The target is a BolA family transcriptional regulator from unclassified Betaproteobacteria, possibly just one domain of it.

Target sequence: MNKLIDEIEKKLRSNLNPTEFDIWDESDAHKGHAGATDGASHFFVRVVSSKFTNLNRVQRHKLVYGLLDGYIPKKIHALSIQAITPDESKL

Starting nanobody, numbered sequentially along the chain: EVQLVESGGGLVQAGGSLGLSCSASGLVSSIKGMGWYRQAPGKQREFVARITRGGVIRYADTVKGRFTISRDNAKNTVYLQMNSLKPEDTAVYYCSSLLPTYETYWGQGTLVTVSS

The predicted pose of the binder on its target:
Amino acid sequence: MNKLIDEIEKKLRSNLNPTEFDIWDESDAHKGHAGATDGASHFFVRVVSSKFTNLNRVQRHKLVYGLLDGYIPKKIHALSIQAITPDESKL
Amino acid sequence: EVQLVESGGGLVQAGGSLGLSCSASGLVSSIKGMGWYRQAPGKQREFVARITRGGVIRYADTVKGRFTISRDNAKNTVYLQMNSLKPEDTAVYYCSSLLPTYETYWGQGTLVTVSS
């Protein structure tokens, strides 16, 4: 589980060069009841990147999902994404 | 809507300690996580620490071993204990919260100044 998070983080950081990044497993990782450790994992990711400029929400999600090709759905069951630009993240 | 109020900032000498707190009010039952970011003058805001509703903690590498985040679930309050402070830790510290709608809410910021 922690190794998968590290792999996702490395992949997204290297391709999106984010100014802010966070990722965690949303409670579902400890549901053991849904199966062995990796088959039902839900992750949340926050990515602030200028690479999202001029992309709408659907395009941003497709970009992030595309970077994780090979992980979804096999290792990542679900991914909740906050994908915003630096200008959108300001107070 | 969530409102966040930070407190505890101030002036401290290098090597010293300071504790920050952040109280959340409003629609607090849906908060997925709370944390701290900081912004030094002329720099981009950077991640410091966060704790999820499930208690999972993450720290930035630059603060690991010196800062401790904790949460009082009953009070919807998050704390940041900062030890072994360095001048490089000087910044405005912002409390943050993440809602299920993927909105991030921010406090007003509290200034921490670490003098040499």

All the structures and binding effects here are predicted by computer, and none has been measured.

## Aspartate at 104

Would Thr104Asp make the binder better? Probably, yes: predicted binding improves greatly. In the binder's CDR3 loop, Thr104 hydrogen-bonds to the target's Arg46 and Gln82. Aspartate keeps the Gln82 bond, forms a salt bridge with Arg46, and adds a hydrogen bond to Ser89 and contact with Ile84.

Pairing a negative charge with that arginine likely drives the gain, though the whole pose shifts too, and the binder loses salt bridges to the target's Glu9 and Glu26. This candidate becomes the current lead.

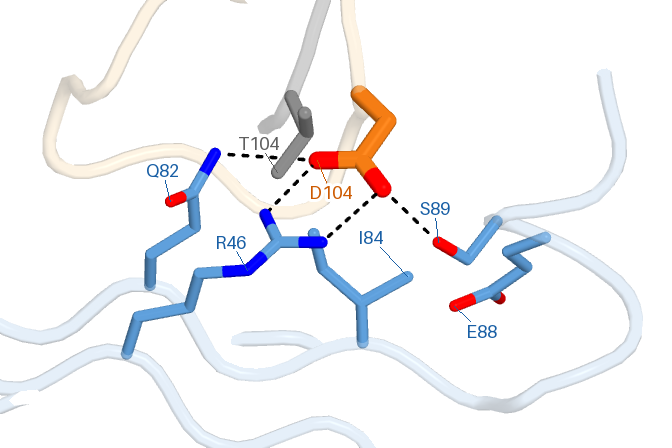
Thr104Asp near the target's Arg46, Gln82 and Ser89, with the old binder laid onto the new pose, the old side chain gray, the new one orange and target residues blue. Each close-up shows one of several predicted models, with close polar atoms joined by dashes; a bond that most other predictions lack is treated as absent in the text.

## Serine at 52

Is Thr52Ser something I'd regret ordering? Probably; predicted binding gets much worse. Thr52, in CDR2, rests against the target's Trp24, and with serine the binder has no reliable placement. This lead may depend on threonine's extra methyl group to cover the ring.

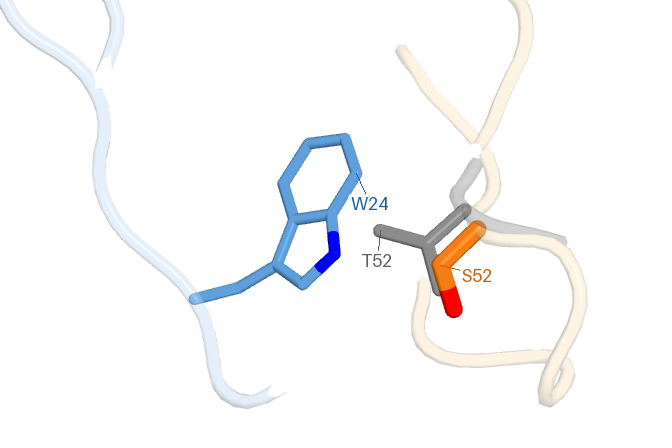
Thr52Ser beside the target's Trp24.

## Swaps at 58 and 102

Should Arg58Phe with Tyr102Arg be avoided? Yes, expected binding drops sharply, and no convincing complex emerges. The first swap removes a CDR2 salt bridge to the target's Asp22. The second puts a positive charge in CDR3, where tyrosine lies against the target's Arg57 and Arg60. Either could hurt, and this pair can't tell them apart.

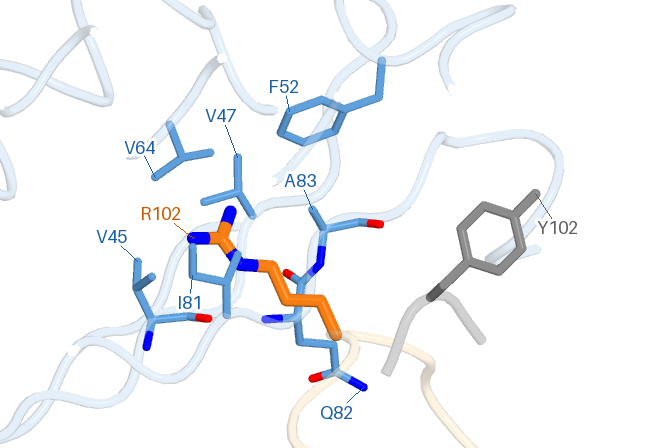
Tyr102Arg laid onto the earlier pose, with target residues including Ile81, Gln82 and Ala83.

## Lysine at 102

Would Tyr102Lys make the binder better? Probably not; it looks far worse, with no dependable binding arrangement. A neutral ring can sit against the target's Arg57 and Arg60, whereas lysine brings a like charge toward them. Repulsion is a plausible cause.

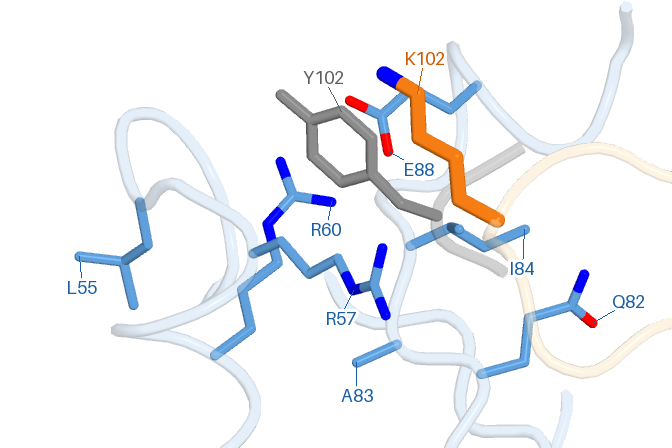
Tyr102Lys near the target's Arg57 and Arg60.

## Proline at 101

Would I regret ordering Thr101Pro? Probably; the model has binding getting worse. In CDR3, Thr101 only grazes the target's Ile81 through Ile84, and proline just brushes Ile81. Elsewhere, some contacts return, but the binder's Leu98 loses touch with the target's Arg46, and its Pro100 with Phe44. Proline restricts the backbone and lacks an amide hydrogen, so it may unsettle the loop.

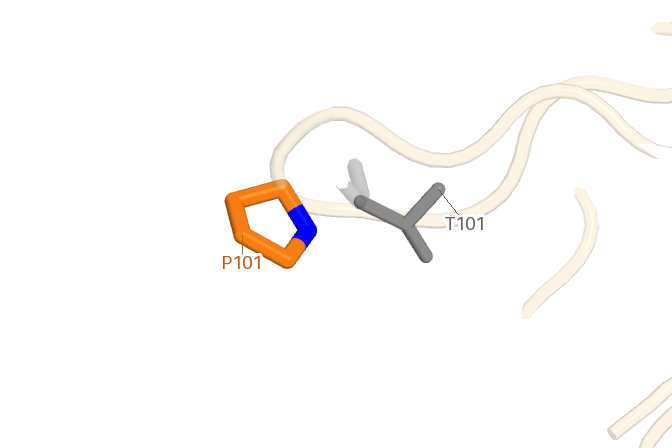
Thr101Pro with the old binder laid onto the new pose and no target residue close enough to draw.

## Swaps at 32 and 102

Should Lys32Phe with Tyr102Lys be avoided? Yes, predicted binding falls steeply, and the docking is uncertain. Lys32, in CDR1, leans on the target's Trp24 and Phe44, which might suit an aromatic replacement. But Tyr102Lys already does severe damage alone, so all we learn is that Phe32 doesn't rescue it.

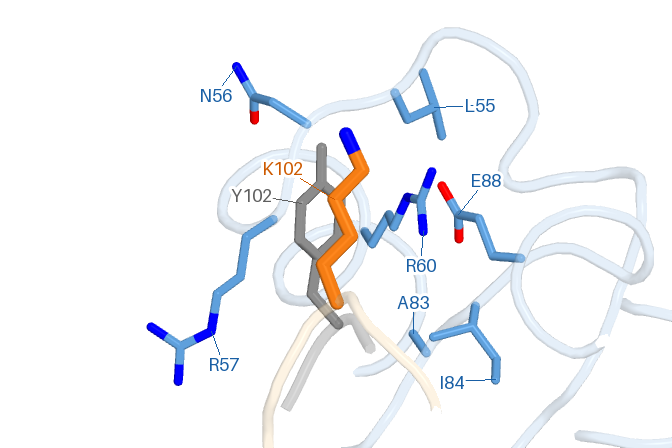
Tyr102Lys in the double swap, near the target's Arg57 and Arg60.

## Swaps at 50 and 52

Would Arg50His with Thr52Ile improve the binder? Probably not; it looks much worse and finds no trustworthy fit. Both original CDR2 residues touch the target's Trp24, and Arg50 also forms a salt bridge with its Asp22. Histidine is shorter and mostly uncharged, while isoleucine adds bulk. Lost charge pairing, crowding or both could be responsible.

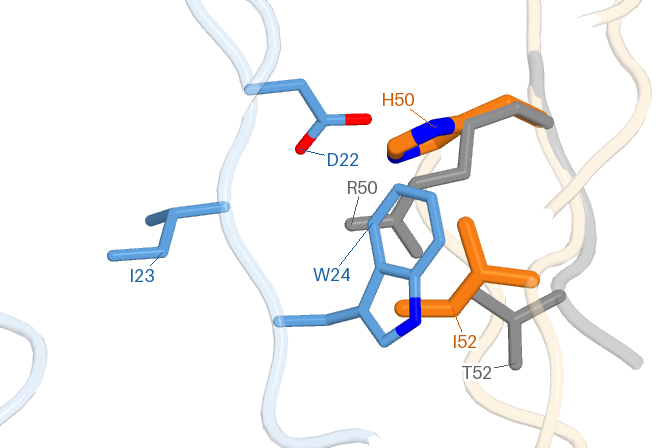
Arg50His and Thr52Ile laid onto the earlier pose, beside the target's Asp22, Ile23 and Trp24.

## Swaps at 58 and 100

Is Arg58Tyr with Pro100Lys an order I'd regret? Probably; computed binding is far poorer, and the binder's position is unresolved. Tyrosine can't replace Arg58's salt bridge to the target's Asp22, and flexible, charged lysine displaces a rigid proline that sits against the target's Phe44. Arg58 is again lost alongside another swap, so its own importance stays unclear.

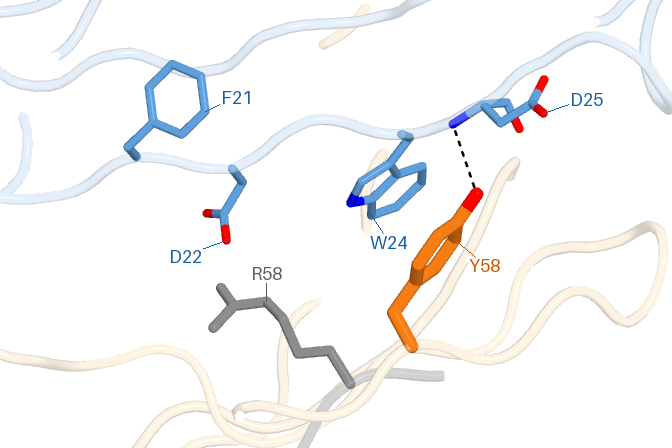
Arg58Tyr near the target's Asp22 and Trp24.

## Tyrosine at 98

Should Leu98Tyr be avoided? No, it is predicted to boost binding. Both side chains at this CDR3 position touch the target's Trp24, Phe44 and Arg46, so the contacts alone don't explain the gain. A broad ring may fit better among aromatic groups and an arginine. Although the binder's Trp106 loses a hydrogen bond to the backbone of the target's Ser89, this becomes the current lead, with Asp104 retained.

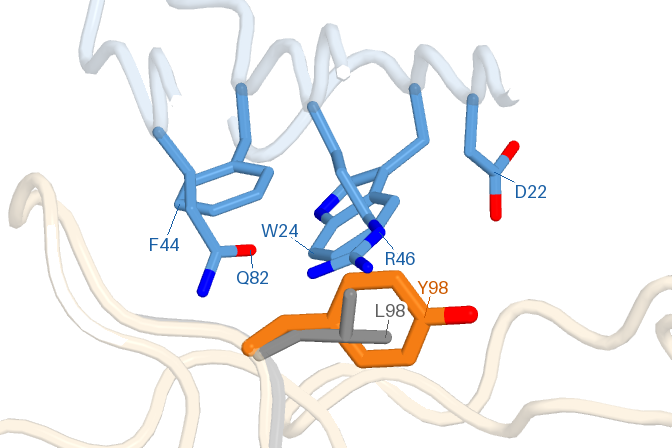
Leu98Tyr among the target's Trp24, Phe44 and Arg46.

## Swaps at 52 and 101

Would Thr52Ser with Thr101Asp make the binder better? Probably, yes; modelled binding improves. Ser52 keeps contact with the target's Trp24, which the binder's Val56 now touches too. At 101, a backbone hydrogen bond moves from the target's Ala83 to Ile81, and aspartate lies against Arg57 and hydrogen-bonds to His61.

An acid seems well suited to that basic patch, but neither swap is tested alone on this lead, so the credit belongs to the pair. Both join the current lead. Serine's earlier showing suggests that its effect depends on the surrounding residues.

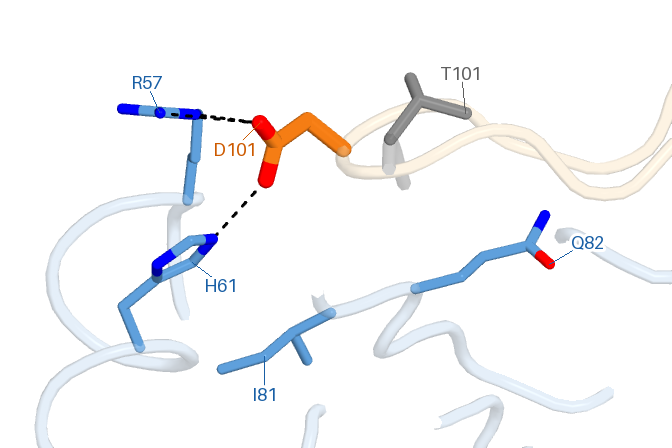
Thr101Asp beside the target's Arg57, His61 and Ile81.

## Leucine at 98

Would I regret going back with Tyr98Leu? Probably; predicted binding gets much worse, and no clear complex forms. The swap takes away the ring lying against the target's Trp24, Phe44 and Arg46. Earlier leads manage with leucine, but they have Thr52. Both candidates combining Leu98 with Ser52 fare badly, hinting that the smaller serine needs tyrosine's help around Trp24.

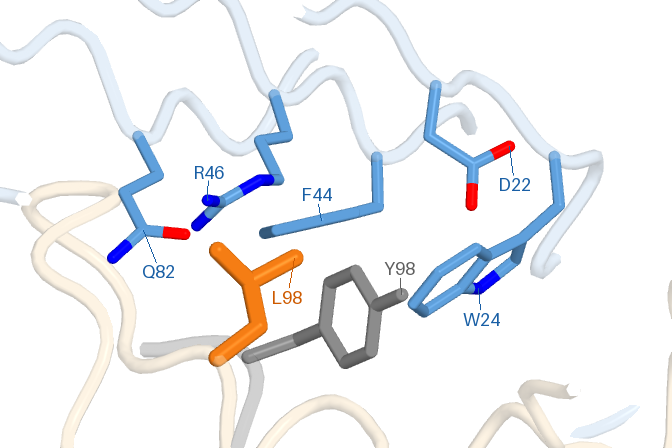
Tyr98Leu laid onto the earlier pose, among the target's Trp24, Phe44 and Arg46.

## Leucine at 104

Should Asp104Leu be avoided? Yes, expected binding drops heavily, leaving the pose in doubt. Leucine is similar to aspartate in shape, but can't make its salt bridge to the target's Arg46 or its side-chain hydrogen bonds to Gln82 and Ser89. That points to polarity and charge as what this site needs.

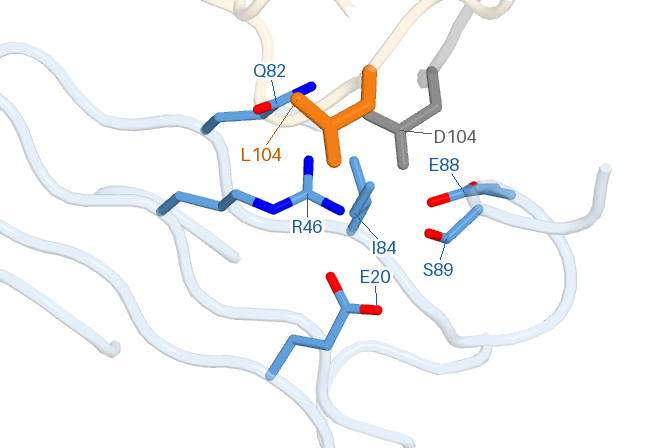
Asp104Leu laid onto the earlier pose, near the target's Arg46, Gln82 and Ser89.

## Isoleucine at 104

Would Asp104Ile make a better binder? Probably not; it also looks far worse, without a credible docked position. Isoleucine branches like the original threonine but has no hydroxyl to offer the target's Arg46 or Gln82. Across this position, the predictions favor a charged partner, then a polar one, with greasy side chains last.

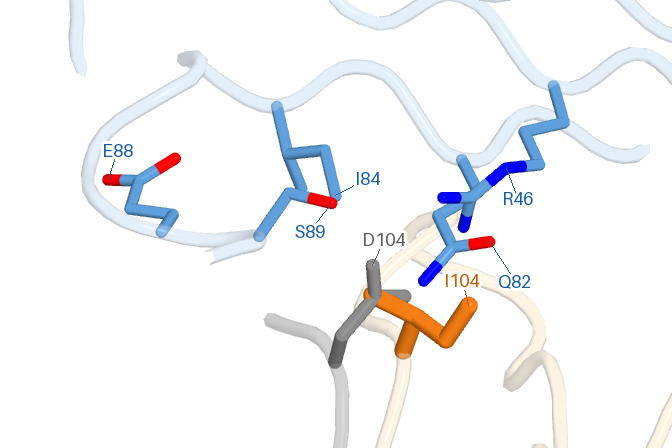
Asp104Ile laid onto the earlier pose, near the target's Arg46, Gln82 and Ser89.

## Aspartate at 52

Is Ser52Asp something I'd regret ordering? Probably; computed binding is much weaker, and the model can't place the binder with any certainty. Serine sits against the target's Trp24, in a stretch that includes acidic Asp22, Asp25 and Glu26. A carboxylate is costly to bury against a ring, and nearby negative charges may repel it.

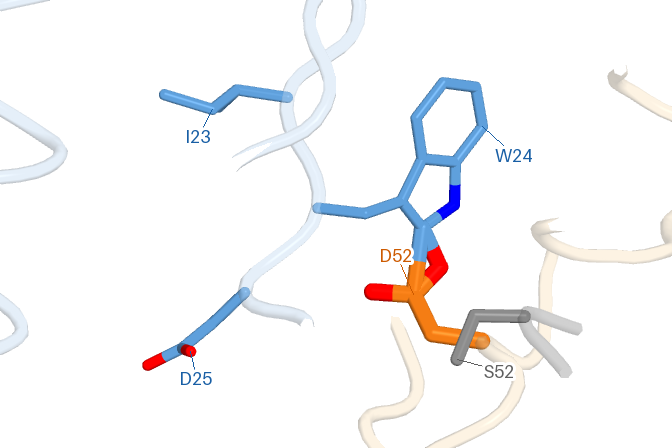
Ser52Asp beside the target's Trp24 and Asp25.

## Leucine at 102

Should Tyr102Leu be avoided? Not necessarily; predicted binding is about the same. In the current lead, Tyr102 contributes only a backbone hydrogen bond to the target's Gln82. Leucine settles against the target's Arg57 and Arg60, while the binder's Glu103 takes over that bond and contacts with the target's Glu88 are lost. The ring appears dispensable, suggesting that lysine's trouble here is its charge. With no clear gain, tyrosine stays.

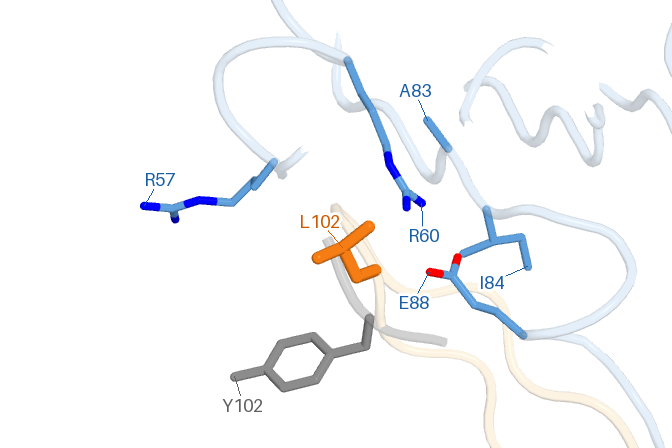
Tyr102Leu beside the target's Arg57 and Arg60.

## Serine at 50

Would Arg50Ser make the binder better? Probably not; it looks worse. Arg50 forms a salt bridge with the target's Asp22, hydrogen-bonds to the Ile23 backbone and touches Trp24. Serine hydrogen-bonds to Asp22 and Trp24, but lacks the charge and reach. Other contacts rearrange too, with the binder's Pro100 leaving the target's Phe44. The new bonds apparently don't repay the losses, so arginine stays.

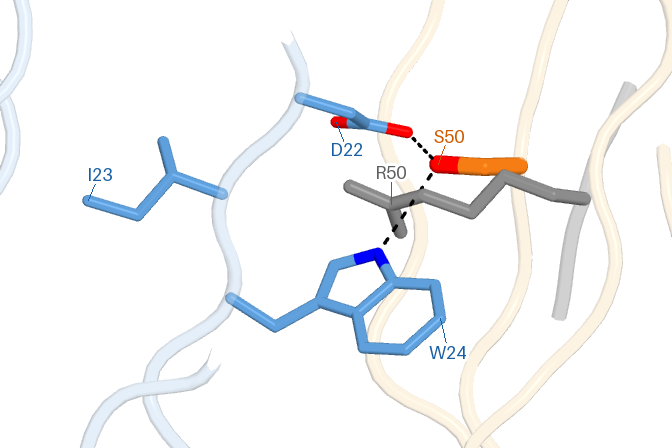
Arg50Ser beside the target's Asp22, Ile23 and Trp24.

## What this target wants

The best design carries Thr52Ser, Leu98Tyr, Thr101Asp and Thr104Asp. It is predicted to bind far better than the start, with a confidently modelled interface.

Its sequence is: EVQLVESGGGLVQAGGSLGLSCSASGLVSSIKGMGWYRQAPGKQREFVARISRGGVIRYADTVKGRFTISRDNAKNTVYLQMNSLKPEDTAVYYCSSYLPDYEDYWGQGTLVTVSS

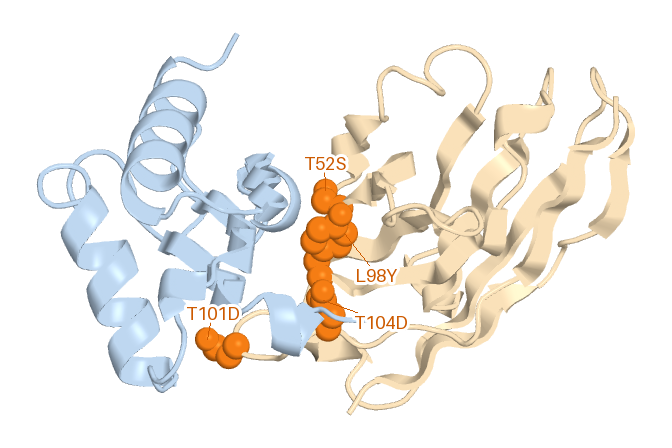
The final complex, with the target pale blue, the binder pale orange and side chains that differ from the start as orange spheres.

The predictions favor matching the target's charges around its aromatic patch. On the binder, that means aspartate at 104 for the target's Arg46, Gln82 and Ser89, arginine at 50 for Asp22, and tyrosine at 98 against Trp24 and Phe44. They also favor Asp101, facing the target's Arg57 and His61, paired with a small, neutral Ser52 against Trp24, provided Tyr98 is present. Position 102 accepts uncharged tyrosine or leucine.

The binder's Lys32, Arg58 and Pro100 contact the target's Glu26, Asp22 and Phe44 respectively, but are never changed alone. In the binder's framework, Tyr37 and Arg45 meet the target's Glu20, and Tyr94 and Trp106 meet its Leu91, all untested.

The predictions argue against greasy side chains at 104, positive charge at 102, aspartate at 52, proline at 101, and shortening Arg50.